Editing a minibinder against a winged helix DNA-binding protein

The starting design, a 94-residue minibinder, sat with its strands against helices and loops of a winged helix DNA-binding protein from Actinomycetota. All structures and outcomes here were computed, not measured, so real binding may differ.

Target sequence: MAAEPNIGVLLFIAYRSLENHVFAELAAAGHDDITQAQAKLLQRVDEDGSRLSDLAESAQVTKQTAGYLVDQLEKAGYVERTIDPADARARLVRLTAQARALRPVGDAAVAEVEARWTAHLGKRRMDQLHDILTRLREITDPYLDR

Starting binder: SALYKILNGAPRGKDAGLIVILGDDEAFIFVRREGRRELLKEFKVDPELRRRFAEFLERARPSSIDEAFDEVIRFLRENGVDASALEEFRRRHR

Predicted starting complex, target first:
């Protein structure tokens, strides 16, 4: 007996389709040496650098898991660790040029998905979807103000 | 509104090639060899240079990595972008 997907399943299916396309485009652009988990962690690194604990919190993983992912990213040349200028006992994880190059590829991949969804739904409904998700973010994103 | 292209002579080339990533206001040029990447150039592009670079990338069909370097270096020089890092890399790895 098959049930209609609830809204959580529907959101997951749509998001997963987007995520898979973005990752495939990163690999096609020559960045096939990172995993999806690593790429998602990179998205959480602040432009000015991030402490590992803040990175783990925003990515919703343990500090041990974040440390492992950062080690792999550093080995692949996507991040570097530097001393936090505000606290010499702390380190910041910073993006390298290799990691910064991922952003335009990722942005283009998202735009391609949005164009496909717009072609399927129509511009009016796609705009409504954006607005609805933006309004929902006000109660779903614990990091909205960070 | 980003454009990327891998310029190489291998039909399914993961072995070697130039990777050009062209964002809205910046460009990145990497060389890939034996599964490794090295950044050769990162530079700002204004709208006109971006347009020219996008047109170049659309038309470029090098038959080898040497030819890819030739075509990219020529494009950079013709548009006033310093190509010395690409030239130096090429010299070191001939």
């Amino acid at each position: 007996m098959a049930a209609e997907p609830n809204i959580g399943v529907l959101l997951f299916i749509a998001y997963r389709s987007l995520e898979n396309h973005v990752f495939a485009e990163l690999a096609a652009a020559g960045h096939d040496d990172i995993t999806q988990a690593q790429a998602k962690l990179l998205q959480r690194v602040d432009e000015d650098g991030s402490r590992l604990s803040d990175l783990a919190e925003s990515a919703q993983v343990t500090k041990q898991t974040a440390g492992y992912l950062v080690d792999q990213l550093e080995k692949a040349g996507y991040v570097e660790r530097t001393i936090d200028p505000a606290d010499a006992r702390a380190r910041l994880v910073r993006l390298t040029a290799q990691a910064r190059a991922l952003r335009p590829v990722g942005d283009a991949a998202v735009a391609e998905v949005e164009a496909r969804w717009t072609a399927h739904l129509g511009k009016r409904r796609m705009d409504q979807l954006h607005d609805i998700l933006t309004r929902l973010r006000e109660i779903t994103d614990p990091y909205l103000d960070r | 509104s980003a454009l990327y292209k891998i310029l190489n002579g291998a039909p399914r080339g993961k072995d070697a090639g130039l990777i050009v990533i062209l964002g809205d206001d910046e460009a990145f040029i990497f060389v890939r060899r034996e599964g490794r990447r090295e950044l050769l150039k990162e530079f700002k592009v204004d709208p006109e240079l971006r347009r020219r670079f996008a047109e170049f990338l659309e038309r470029a069909r090098p038959s080898s990595i040497d030819e890819a370097f030739d075509e990219v270096i020529r494009f950079l020089r013709e548009n006033g972008v310093d190509a010395s890092a690409l030239e130096e890399f090429r010299r070191r790895h001939r």

Binder Tyr4, Ile21, Phe28 and Phe30 covered a helical target surface that included Ala29, Ala101, Pro104 and Val105. Binder Arg37 and Glu42 formed salt bridges with target Asp33 and Arg100, respectively. Each step edited the best binder so far, called the reference, and was compared with it.

The first step combined p.Ile6Thr and p.Phe28Gln. Ile6, on the first strand, had grazed target Ala28 and Ala29, while Phe28, on the third, had rested against target Arg100 and Ala101. What the pair produced was far weaker predicted binding. The variant could not be placed reliably, perhaps because polar side chains suited this alanine-rich surface poorly, though neither edit could be blamed alone.

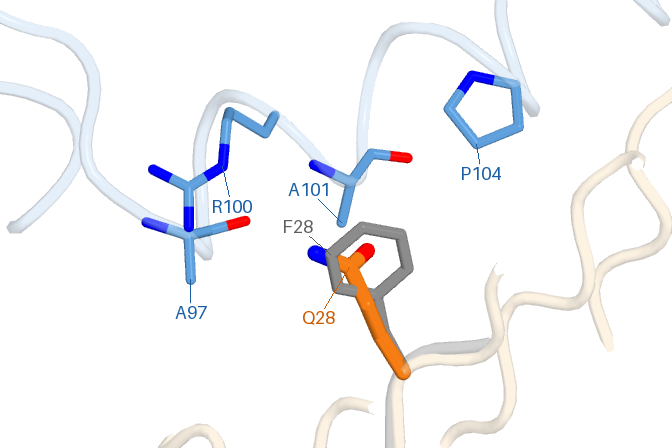
The p.Phe28Gln variant laid onto the reference pose, with the old side chain gray, the new one orange, and target Arg100 and Ala101 blue. These views use one predicted model apiece and draw its polar contacts as dashes; the description keeps to bonds found in a majority of the models.

Next, p.Phe28Val alone replaced the ring beside target Arg100 and Ala101. With this edit, the binder ended up binding far worse in the model. No dependable arrangement emerged, suggesting that valine, although hydrophobic and comfortable in strands, was too short to replace the ring.

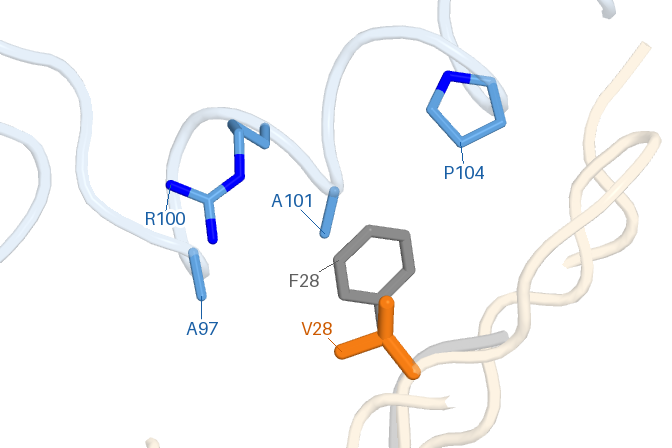
The p.Phe28Val variant laid onto the reference pose, near target Arg100 and Ala101.

The third step paired p.Ala2Ser, at a loop residue touching target Pro104, with p.Glu42Lys, at the fourth-strand partner of target Arg100. The binder with both was a far weaker predicted hit than the reference. Its position became uncertain. Lysine may have repelled the arginine, but serine's share was unknown.

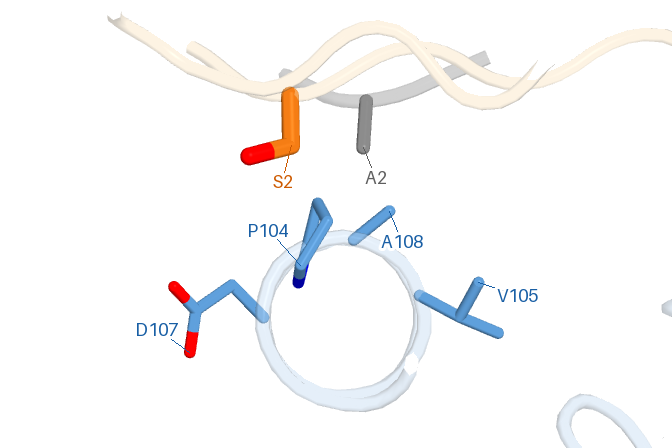
The p.Ala2Ser edit near target Pro104 and Val105.

The edit p.Ile6Val shortened the side chain that skimmed target Ala28 and Ala29. It was likely a wash for predicted binding, and the starting design remained the reference. Valine still brushed target Ala28, so trimming this marginal contact seemed to matter little.

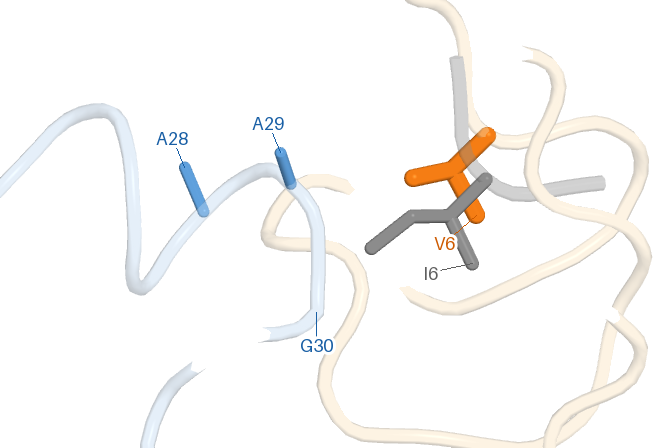
The p.Ile6Val edit near target Ala28, Ala29 and Gly30.

Then came p.Ala2Gly, beside target Pro104, with p.Tyr4Phe on the first strand. The tyrosine had hydrogen-bonded to target Glu25 and leaned on Ala28, Ala29 and Val105. The pair could be thought of as a predicted upgrade, and both edits were carried forward. Gly2 only grazed target Pro104 and Ala108, while Phe4 lay against target Ala29 and Val105. Elsewhere, binder Glu26 gained a salt bridge with target Arg100. The ring apparently served this nonpolar patch without a hydroxyl, although either edit could have supplied the gain.

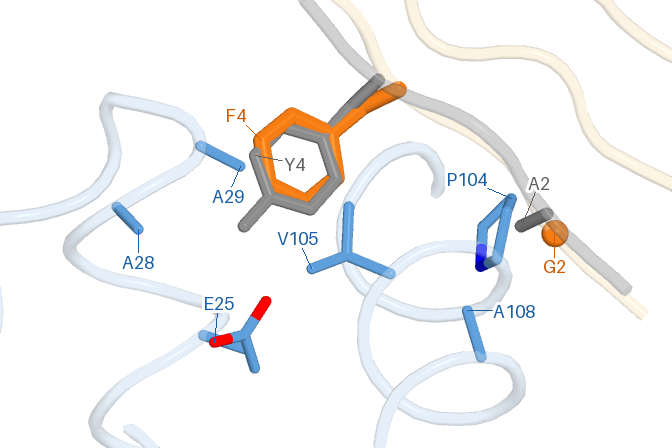
The p.Tyr4Phe and p.Ala2Gly edits near target Glu25, Ala29, Pro104 and Val105.

On the third strand, p.Arg32Glu reversed the charge of a residue that just reached target Gly30. What it produced was much weaker modelled binding. Glu32 found no lasting partner. Binder Arg37 gained a hydrogen bond to target His31 but lost its bridge to Asp33, and binder Ile19 and Glu26 parted from target Ala29 and Arg100, respectively. The target's acidic loop, carrying Asp32 and Asp33, plausibly repelled the glutamate.

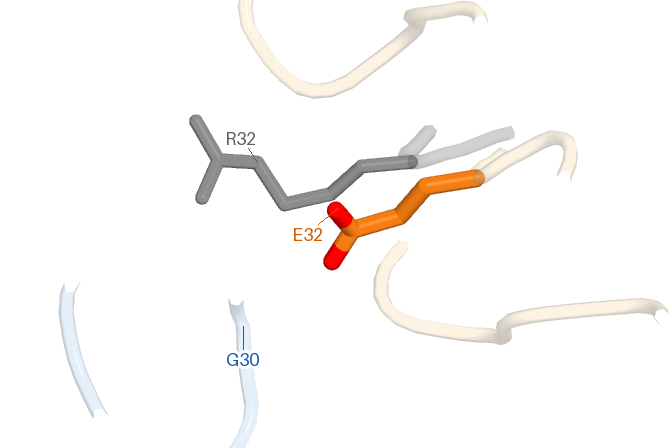
The p.Arg32Glu edit near target Gly30.

On the fourth strand, p.Arg37Val replaced an arginine that had lain against target Gly30 and His31, hydrogen-bonded to the Gly30 backbone and Tyr78, and paired with Asp33. The binder ended up with far worse predicted binding. It had no trustworthy placement, probably because valine offered neither the reach, the charge nor the hydrogen-bond donors for that network.

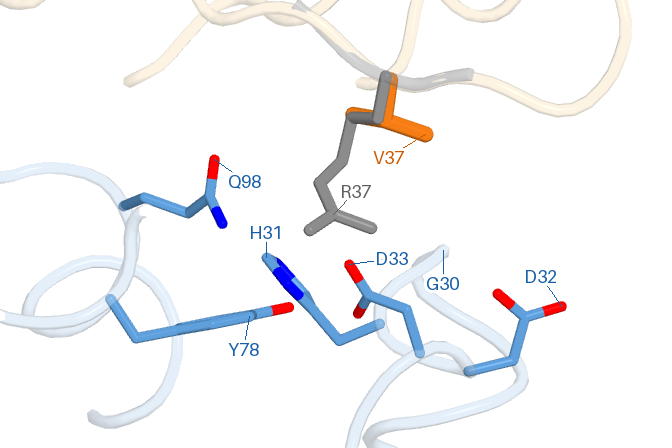
The p.Arg37Val variant laid onto the reference pose, near target Gly30, His31, Asp33 and Tyr78.

The next step joined p.Ile21Met with p.Phe30Val. Second-strand Ile21 had covered target Ala101, Pro104 and Val105, and third-strand Phe30 had met target His31, Gln98 and Ala101. This binder was a weaker computed hit than the reference. Met21 kept target Ala101 and Val105, but Val30 made no persistent contact. Binder Arg32 and Leu39 settled against target Gly30 and Ala97, respectively. Losing the ring's coverage may have outweighed these gains, though methionine could also have contributed.

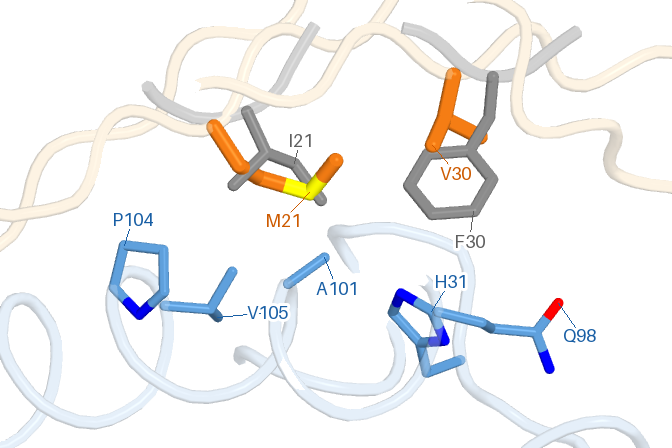
The p.Ile21Met and p.Phe30Val edits near target His31, Gln98, Ala101 and Val105.

In a binder loop, p.Gly23Phe put a ring where glycine had lightly touched target Pro104. It was likely a large setback for predicted binding. The model found no convincing complex, perhaps because the ring lacked room or the loop needed glycine's flexibility.

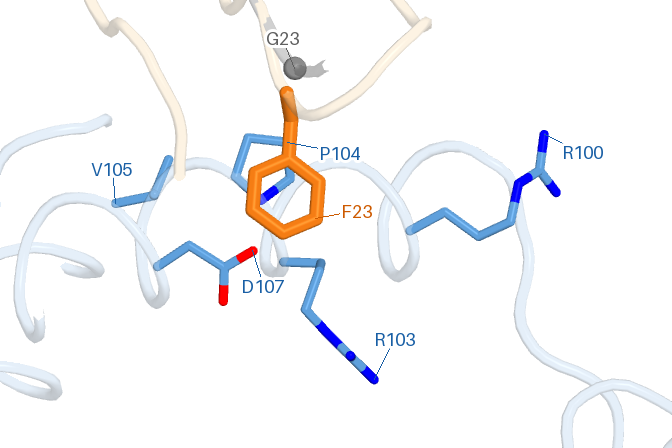
The p.Gly23Phe variant laid onto the reference pose, near target Arg100 and Pro104.

The edit p.Gly2Trp enlarged the loop residue that grazed target Pro104 and Ala108. It amounted to a steep downgrade in expected binding. The binder's placement was again unreliable, and the bulky indole may have held the surfaces apart.

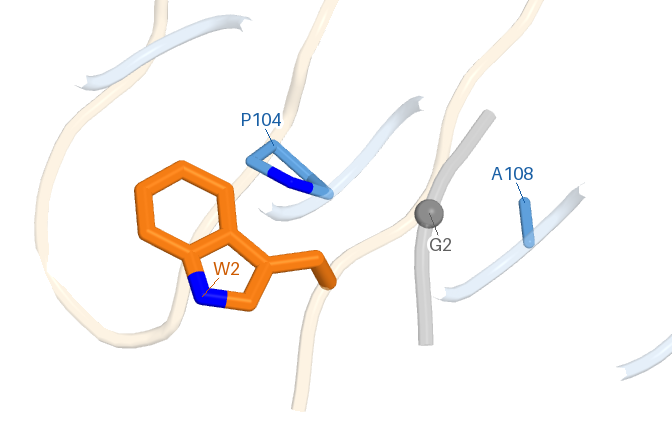
The p.Gly2Trp edit near target Pro104 and Ala108.

With p.Phe28Trp, a larger ring replaced the one now touching target Ala97, Arg100 and Ala101. What this produced was essentially unaltered predicted binding, and it was not kept. Trp28 hydrogen-bonded to the target's Ala97 backbone and pressed against Arg100, Ala101 and Pro104. However, binder Ile21 lost target Pro104 and binder Glu26 lost its salt bridge, so gains and losses may have cancelled.

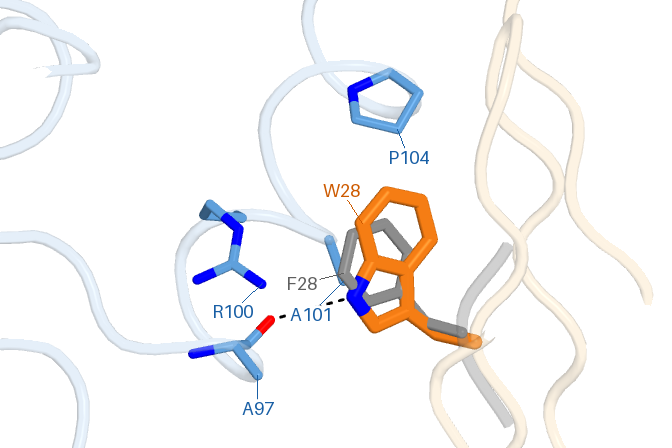
The p.Phe28Trp edit near target Ala97, Arg100, Ala101 and Pro104.

Next, p.Arg32Lys exchanged one positive side chain for another where arginine had brushed target Gly30. The binder ended up binding better in the model and became the reference. Lys32 formed a salt bridge with target Asp32, suggesting that it positioned its charge better against the acidic loop.

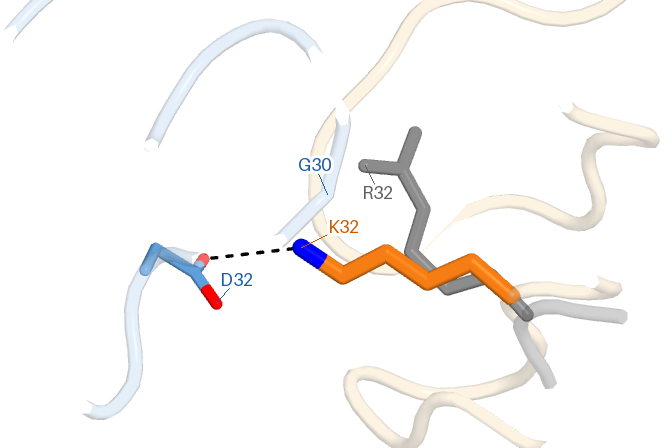
The p.Arg32Lys edit near target Gly30 and Asp32.

The following step combined p.Gly2Ala and p.Phe4Trp. Glycine had skimmed target Pro104, Asp107 and Ala108, and phenylalanine had covered target Ala29 and Val105. This binder was a comparable predicted hit to the reference, which stayed. Ala2 rested on target Pro104, and Trp4 added target Ala28 to the ring's contacts. There seemed to be room for both, without net benefit.

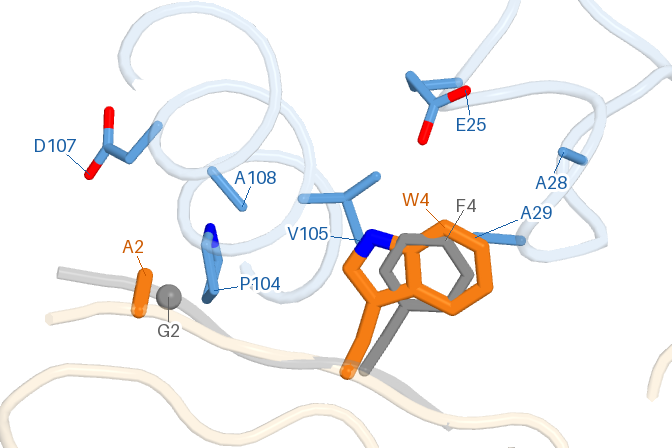
The p.Phe4Trp and p.Gly2Ala edits near target Ala28, Ala29, Pro104 and Val105.

Then p.Phe4Ile replaced the ring on target Ala29 and Val105, while p.Lys32Ala replaced the partner of target Asp32. Together they were likely a major setback for computed binding. Ile4 retained only target Val105, and Ala32 held nothing steadily. Binder Arg37 gained a hydrogen bond to target His31, but binder Ile19, Glu26 and Phe30 lost target Ala29, Arg100 and His31, respectively. Reduced packing and the missing charge could both have contributed.

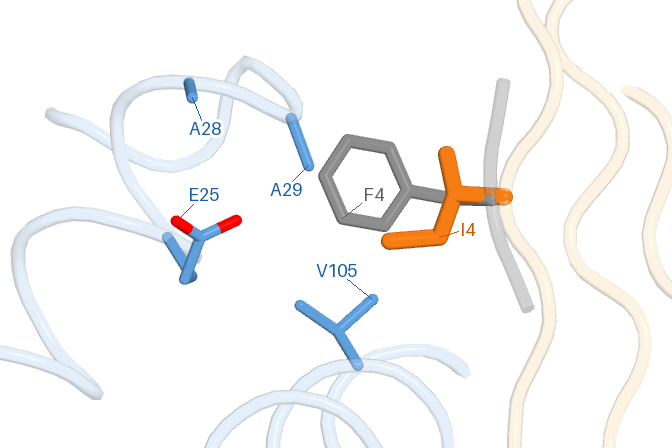
The p.Phe4Ile edit near target Ala29 and Val105.

On the binder's first helix, p.Arg59Ser changed a residue with no sustained target contact. It could be regarded as neutral for predicted binding and was not retained. Serine was equally uninvolved, presumably because the position lay outside the interface.

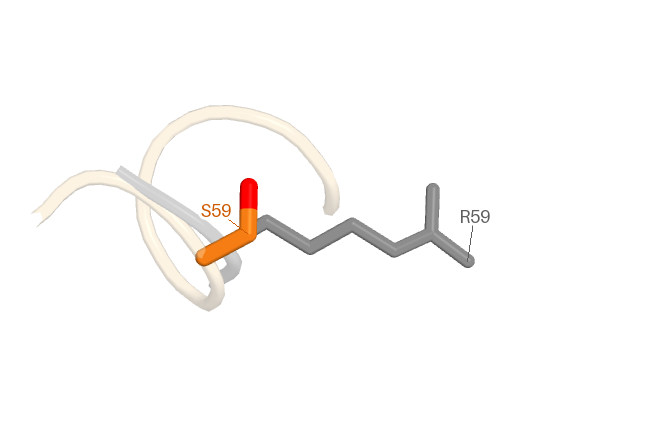
The p.Arg59Ser edit, with no target residue close enough to draw.

The edit p.Phe28Thr put a small polar residue where the ring met target Ala97, Arg100 and Ala101. What it produced was far weaker expected binding. No reliable complex emerged, consistent with a need for a broad aromatic face here.

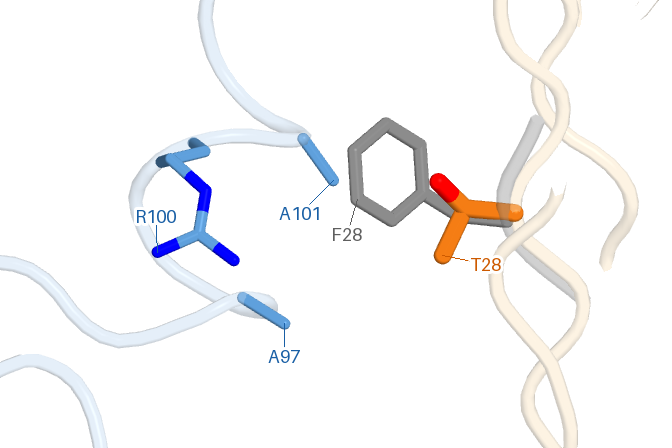
The p.Phe28Thr edit near target Ala97, Arg100 and Ala101.

Another step replaced that same ring through p.Phe28Ile and the partner of target Asp32 through p.Lys32Ser. The binder ended up binding far worse in the prediction. Its docking was uncertain, plausibly from losing both ring and charge, though their effects could not be separated.

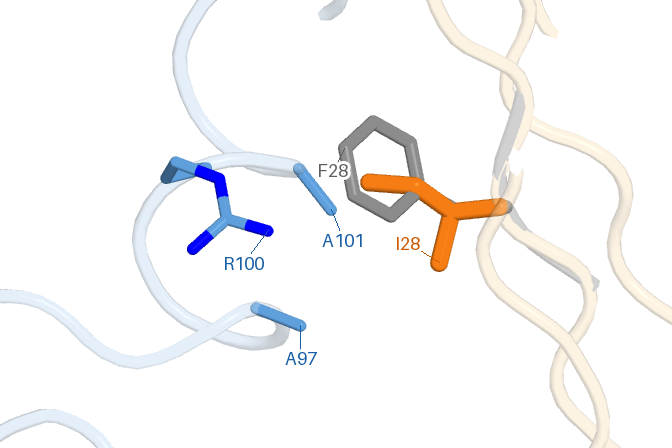
The p.Phe28Ile variant laid onto the reference pose, near target Ala97, Arg100 and Ala101.

Next, p.Glu42Ala shortened a residue that touched target Ala97 and formed a salt bridge with Arg100. The binder with this edit was a stronger predicted hit and became the reference. Ala42 only grazed target Ala97, while binder Arg12 gained a salt bridge with target Glu25. Binder Glu26, already paired with target Arg100, may have made Glu42 dispensable, but the local contacts did not explain the gain.

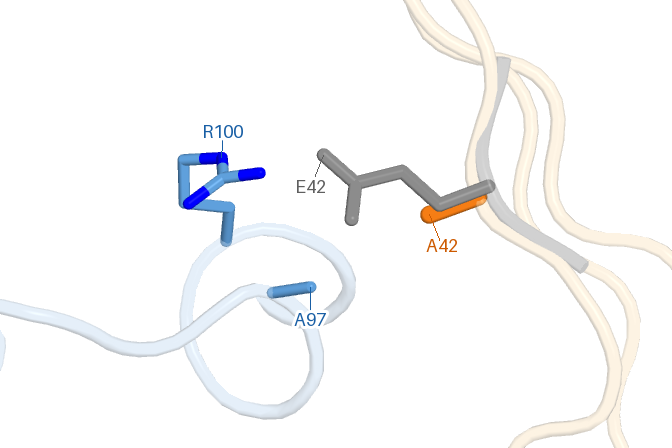
The p.Glu42Ala edit near target Ala97 and Arg100.

On this reference, p.Ile6Val again trimmed the isoleucine, which now brushed only target Ala28. It was likely an improvement in predicted binding and was kept. Val6 made the same light contact, while binder Phe4 settled against target Glu25 and binder Arg12 lost its bridge there. A subtle shift in seating may have helped, and the earlier neutral result suggested that the edit's value depended on the surrounding sequence.

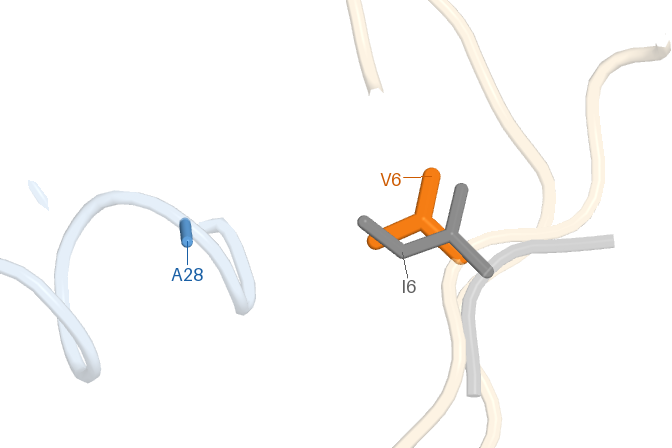
The p.Ile6Val edit near target Ala28.

The best design carried p.Ala2Gly, p.Tyr4Phe, p.Ile6Val, p.Arg32Lys and p.Glu42Ala. It had a confidently modelled interface and was predicted to bind far better than the start.

Final binder: SGLFKVLNGAPRGKDAGLIVILGDDEAFIFVKREGRRELLKAFKVDPELRRRFAEFLERARPSSIDEAFDEVIRFLRENGVDASALEEFRRRHR

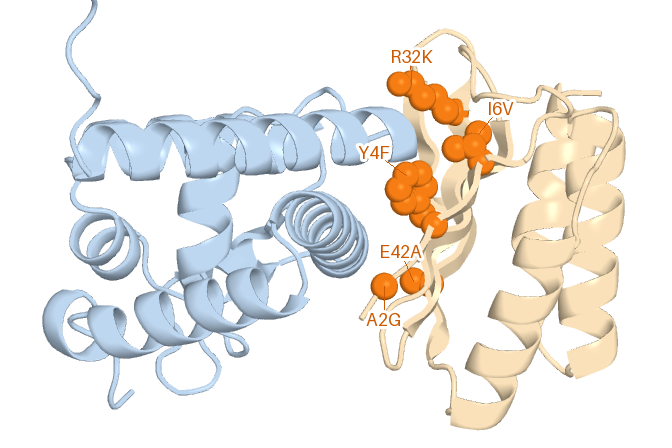
The final complex, with the target pale blue, the binder pale orange, and side chains that differ from the start as orange spheres.

For this target, the predictions favored a hydrophobic binder face against the helices: aromatic rings at positions 4, 28 and 30, supported by Ile19, Ile21 and Leu39. The case for a ring was clearest at 28, since 4 and 30 changed only in paired edits. They also favored complementary charges, with binder Lys32 and Arg37 facing target Asp32 and Asp33, and binder Glu26 facing target Arg100. Small residues suited binder positions 2, 23 and 42, and valine suited 6 in the final setting. The predictions argued against bulky rings at 2 or 23, a nonaromatic residue at 28, a negative charge at 32, and a short nonpolar replacement for Arg37.